Mutating a minibinder against a Streptomyces MvdC/MvdD family ATP grasp protein

Target sequence: MDDDLVLVVTQLDDVTADLVIEELNGRGTPVVRLDPGDFPHAITMDVHADSGGLSGAIATATRLVDVTTVQSVYWRRPRPYTAPGLTGDDARWAIDQSRYGLGGVLAALPRAGYVQPSMEGP

Starting binder: MSELEEFEARLEELKNFAEGFPEDEIPRYIAKTFKRALRLFRKMSPENRKLFRQMMKPTIAIYEKYIKENYGEEFFQ

Modelled complex:
């Protein structure tokens, strides 16, 4: 009951995600939408490893999510990551680190499993 | 110690720990990753260091999880 939150990972302009969120809201399922393209400027992650796995919080402009409450992650079409202050190969490296780090955290959170309905993205 | 100084020290600590296992593939990758992160961080403006710290938090969390799961007693001091 308390651990049934769904994270929907996508850009704002995603009609399919809008419909899924409406359905979840209609069922009373807690849902939070976030776009990795707002990371790290407008989304922060204060997560750390402990003996039980990952704990901490993800913050967006409007929501604060206790990561231990996330049951599943619905990965869609996020905007590209950014690499402020870096250029060339260093920017590409930093973007890869964000993808693997944030992606790794999101994959490690769900109790029921990681959900990625699109097979085309990273 | 400031948040940025703590972050730099943590990167150094994780890099040094991973370098203790040079025959293991994943620790070598972790060490390489944090060595590059330190190099970039030290060259950045203070403003960009704040953003870089936030950017690296999930990556650090994932590597800390791996380390605790596979080298736990050696990592806890």

All structures and effects below are a model's predictions, plausible but never verified by measurement.

1. R39F/L51Q sharply lowered predicted affinity, so the starting binder remained the current lead. Binder R39, in helix 2, had formed a salt bridge with target D90, while L51, in helix 3, had rested against target H41 and P84. The mutant could not be placed reliably, and losing either the charge or the nonpolar side chain could have been responsible.

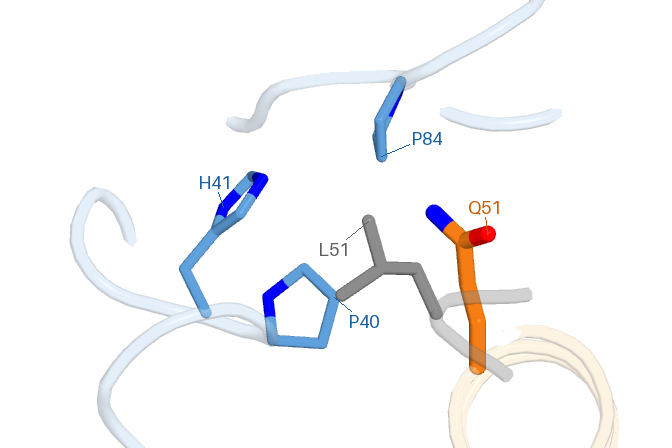
L51Q laid onto the earlier pose near target P40, H41 and P84, with the old side chain gray, the new one orange and target residues blue. Only one of the repeated predictions is pictured each time, with dashes for its possible hydrogen bonds; the discussion ignores those that don't recur across predictions.

2. P58G was computed to be unfavorable and was dropped. This helix 3 proline had nestled among target F39, M45, G101 and L102, whereas glycine only grazed M45, G101 and V105. Nearby binder residues picked up contacts, but these apparently could not make up for the missing ring.

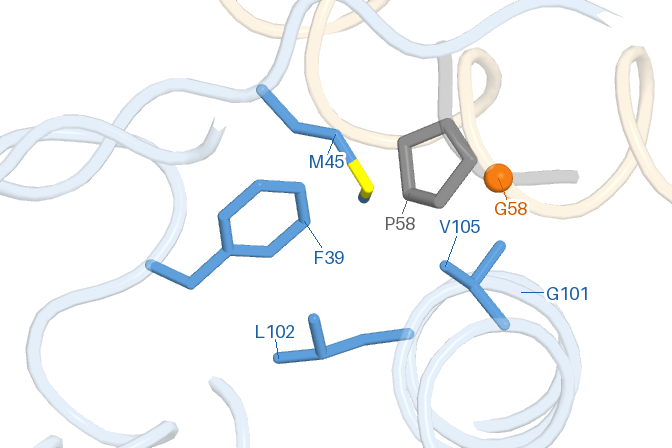
P58G with target F39, M45, G101, L102 and V105.

3. P58L was also predicted to impair binding and was set aside. Leucine kept target M45, G101 and L102 and reached V47 and V105, but lost F39. Since both a smaller and a larger residue did worse, proline's particular shape or rigidity probably mattered.

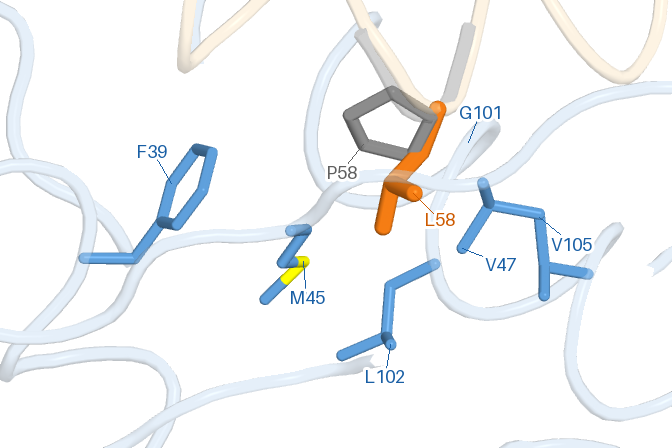
P58L with target F39, M45, V47, G101, L102 and V105.

4. F52Y/A61Q, both in helix 3, made predicted affinity fall steeply and was discarded. Binder residue 52 left target W93 for A83, L86, A94 and a hydrogen bond to the P84 backbone. Q61 kept alanine's contact with target V47 and bonded to its backbone. The new bonds may not have repaid the lost aromatic contact, though the mutations' effects could not be separated.

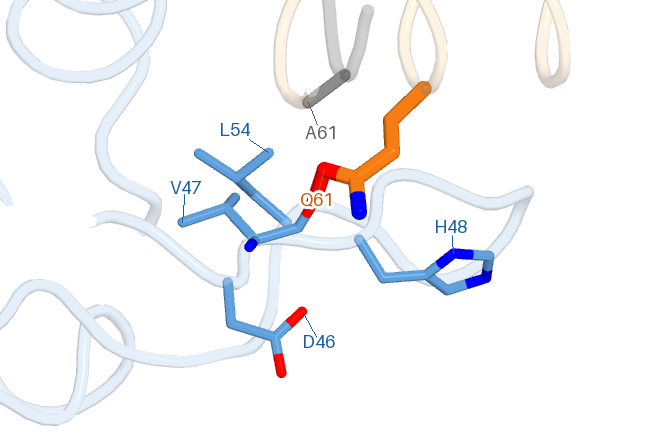
A61Q with target D46, V47, H48 and L54.

5. Q54M/I62A, again in helix 3, was much less likely to bind, by the model, and was not kept. Methionine settled against target T44, which glutamine had only brushed. Alanine gave up isoleucine's hold on target G104 and V105, and binder P58 lost target L102. Thinner nonpolar packing was a plausible cause, but neither mutation was tried alone.

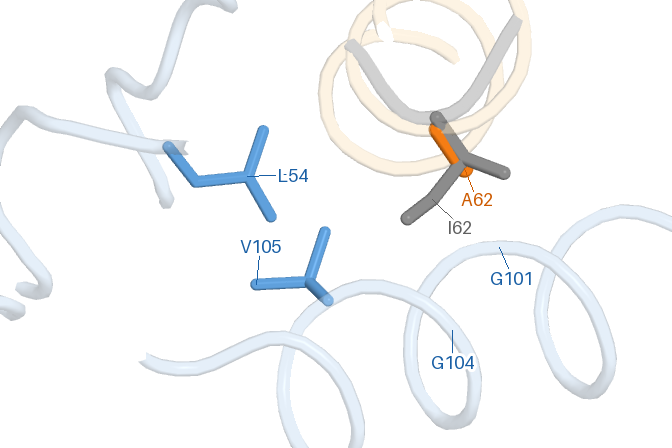
I62A with target L54, G101, G104 and V105.

6. Y63R raised predicted affinity and became the current lead. The helix 3 tyrosine had hardly reached target Q97, while arginine lay against target Y100 and hydrogen-bonded to it. Its long, flexible chain and polar tip seemed well suited to that aromatic side chain. Binder A37 also gained contact with target W93.

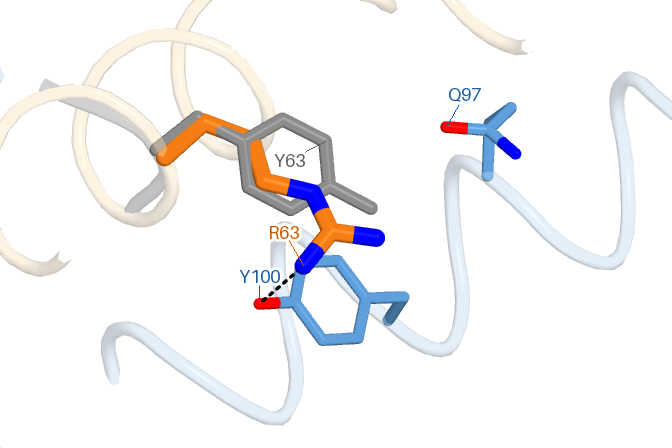
Y63R with target Q97 and Y100.

7. R36E/A61E was computed to be strongly unfavorable and was rejected. Binder R36, in helix 2, had paired with target D90 and leaned on W93, and A61 had touched target V47. No dependable pose emerged. The glutamates would have put negative charge beside an aspartate and a nonpolar valine, and either could have hurt.

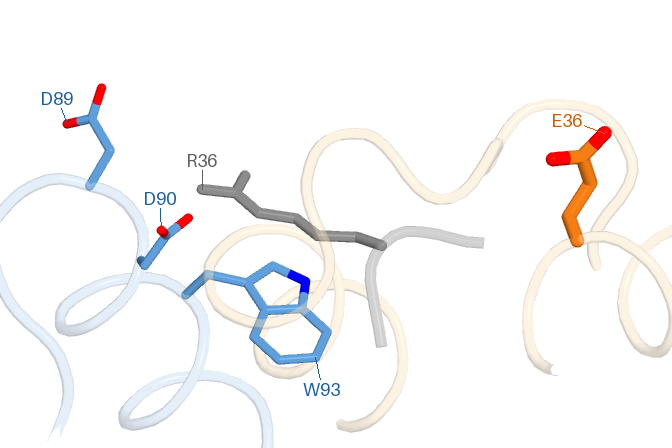
R36E laid onto the earlier pose near target D89, D90 and W93.

8. R63L was predicted to impair binding severely, so arginine stayed. Leucine, which has no hydrogen-bonding side chain, made no lasting contact with the target. Binder I62 also lost target Y100, A37 lost W93, and R39 lost its bridge to D90, suggesting that R63 helped seat the wider interface.

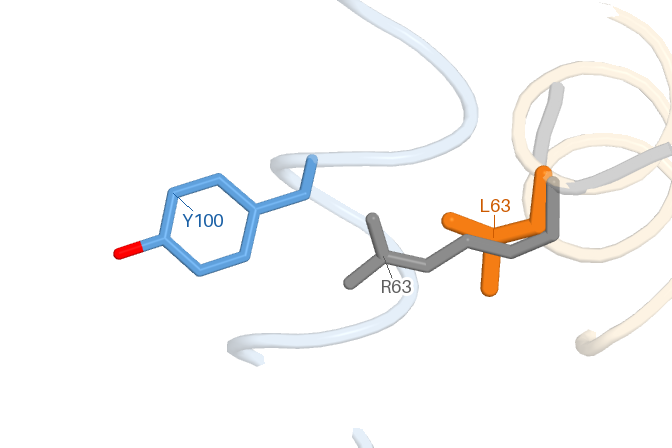
R63L with target Y100.

9. With K65E, predicted affinity fell a long way, and the current lead stood. The helix 3 lysine had lain against target L54, and the mutant had no trustworthy placement. Glutamate is shorter and oppositely charged, but the loss of that contact alone hardly explained so large an effect.

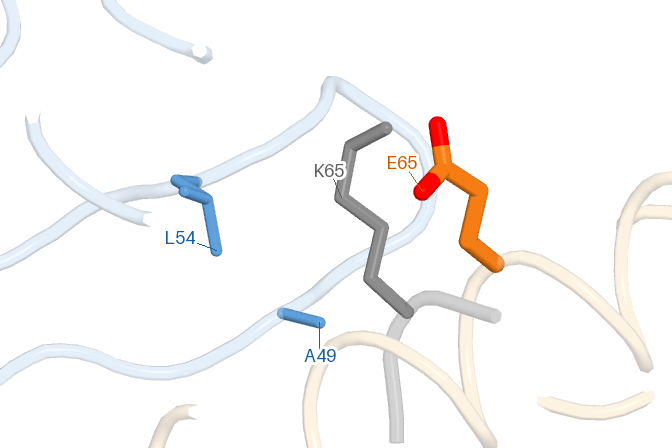
K65E laid onto the earlier pose near target A49 and L54.

10. L51V left the binder far less likely to bind, by the model, and was dropped. Leucine had bridged target H41 and P84, and with valine the model could not settle on a complex. Valine is nonpolar too, but shorter and less comfortable in a helix, so reach or helix stability may have mattered.

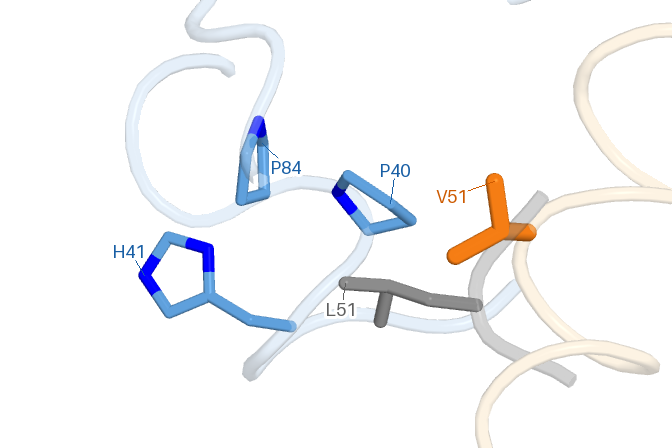
L51V laid onto the earlier pose near target P40, H41 and P84.

11. Q54D/R63G brought a large drop in predicted affinity and was not carried forward. Aspartate, like glutamine, only skimmed target F39 and P40. Glycine removed the interaction with target Y100, and binder I62 and A37 lost contacts as they had with R63L. That resemblance pointed to position 63, without clearing the aspartate.

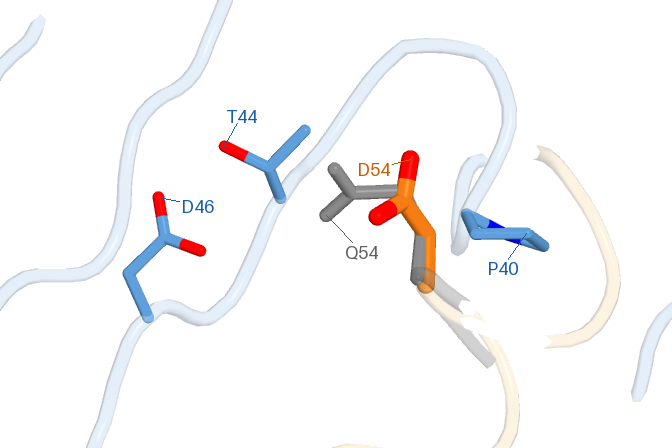
Q54D with target P40, T44 and D46.

12. A61L was predicted to improve binding and joined Y63R in the current lead. Alanine had reached only target V47, whereas leucine spread along the strand over M45, V47, H48 and A49, and binder I62 gained target G101. This broader nonpolar coverage apparently outweighed losing the salt bridges from binder R39 and K57 to target D90 and D46, along with K65's contact with target L54.

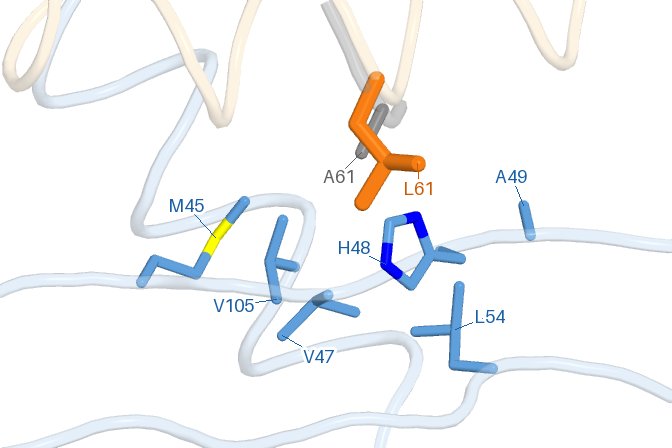
A61L with target M45, V47, H48, A49, L54 and V105.

13. R36N lowered predicted affinity, so R36 was retained. Asparagine still touched target W93 but lost arginine's salt bridge to D90 and hydrogen bond to the D89 backbone. Binder R39 resumed its own bridge to D90, evidently without compensating. This acidic spot seemed to prefer a long, positive side chain at 36.

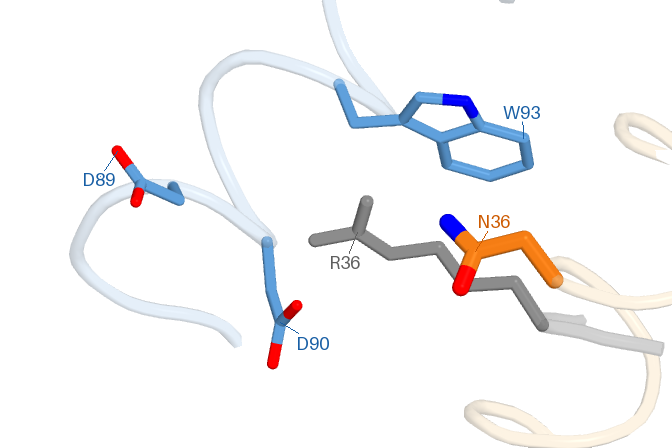
R36N with target D89, D90 and W93.

14. L51H/Q54R was computed to be highly unfavorable and was discarded. Histidine kept target P84 but lost H41. Arginine moved from glutamine's place against target T44 to P40, bonding to its backbone, while binder M55 lost P40. Given L51V, replacing the leucine was a reasonable suspect, although the arginine may have contributed.

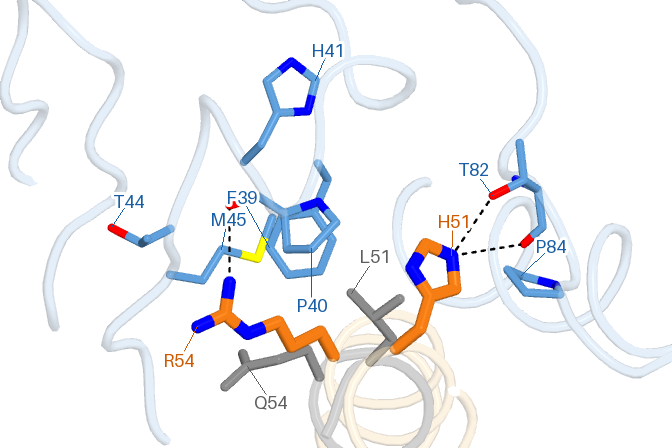
L51H/Q54R with target F39, P40, H41, T44, M45, T82 and P84.

15. L51Q/I62L was predicted to weaken binding greatly and was rejected. Binder L51 had covered target H41 and P84, and I62 had fitted against target Y100, G101, G104 and V105. The mutant's position was too uncertain to interpret. L51Q had appeared in another poor pair, so I62L could not be judged by itself.

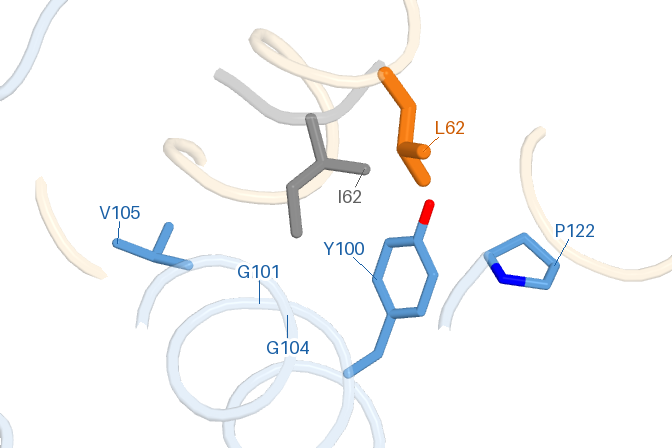
I62L laid onto the earlier pose near target Y100, G101, G104, V105 and P122.

16. Q54N/M55L, in helix 3, made binding more likely, by the model, and both mutations entered the current lead. Asparagine kept target T44, added P40, and hydrogen-bonded to the backbones of P40 and I43. Leucine preserved methionine's contacts with target P40 and A94. Binder L51 gained P40, while A37 lost target W93 and I62 lost V105. The short amide may have suited the target loop, but the credit belonged to the pair.

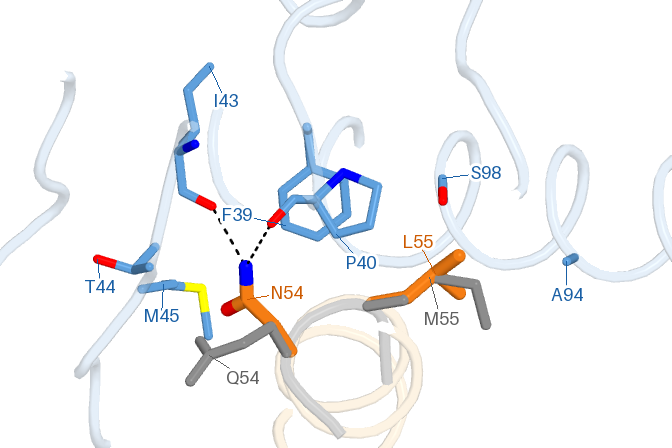
Q54N/M55L with target F39, P40, I43, T44, M45, A94 and S98.

17. R36K/L51R sent predicted affinity down sharply and was not adopted. Binder R36 had engaged target D89, D90 and W93, and L51 had sat against target P40, H41 and P84. No credible pose was found. Lysine kept the charge but lacked arginine's broad hydrogen-bonding tip, while R51 brought charge to a largely nonpolar site, so either could have been costly.

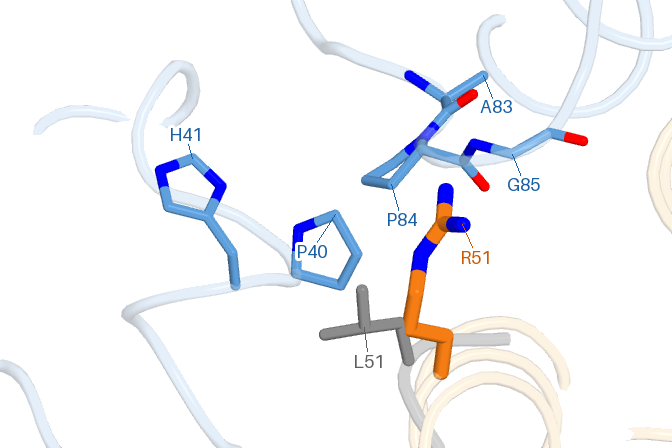
L51R laid onto the earlier pose near target P40, H41, A83, P84 and G85.

The best design carried Q54N/M55L/A61L/Y63R. It was predicted to bind far better than the starting binder, with a confidently modelled interface.

Final binder: MSELEEFEARLEELKNFAEGFPEDEIPRYIAKTFKRALRLFRKMSPENRKLFRNLMKPTILIREKYIKENYGEEFFQ

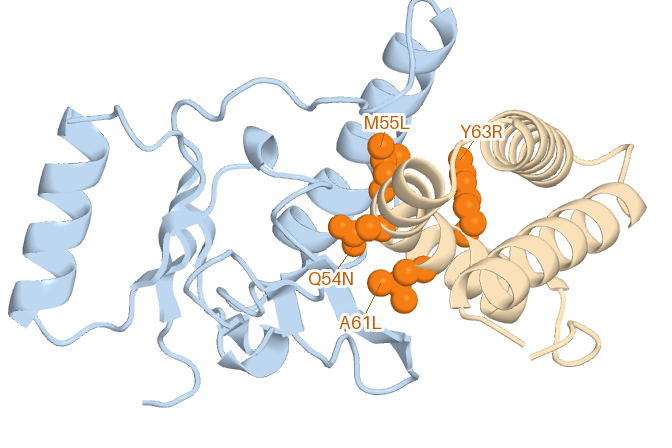
The final complex, with the target pale blue, the binder pale orange and side chains that differ from the start as orange spheres.

For this target, the predictions favor a well-fitted nonpolar face on binder helix 3: leucine at 51 against target P40, H41 and P84, proline at 58 against F39, M45, G101 and L102, and leucine at 61 along the M45 to A49 strand. Binder F52 and I62 are reasonable to keep, though they were changed only in pairs. Binder L40 and M44, never varied, cover target L86.

Around that face, the model favors arginine at 36 for target D89, D90 and W93, arginine at 63 for target Y100, and N54 together with L55 at the target loop around P40. Lysine at 65 is preferred to glutamate, while the salt bridges from binder 39 and 57 appear dispensable.

The predictions argue against replacing L51 or P58, shortening either key arginine, or introducing acidic residues at this interface, although only K65E tested that last point alone. Extra hydrogen bonds or contacts did not by themselves ensure better predicted binding.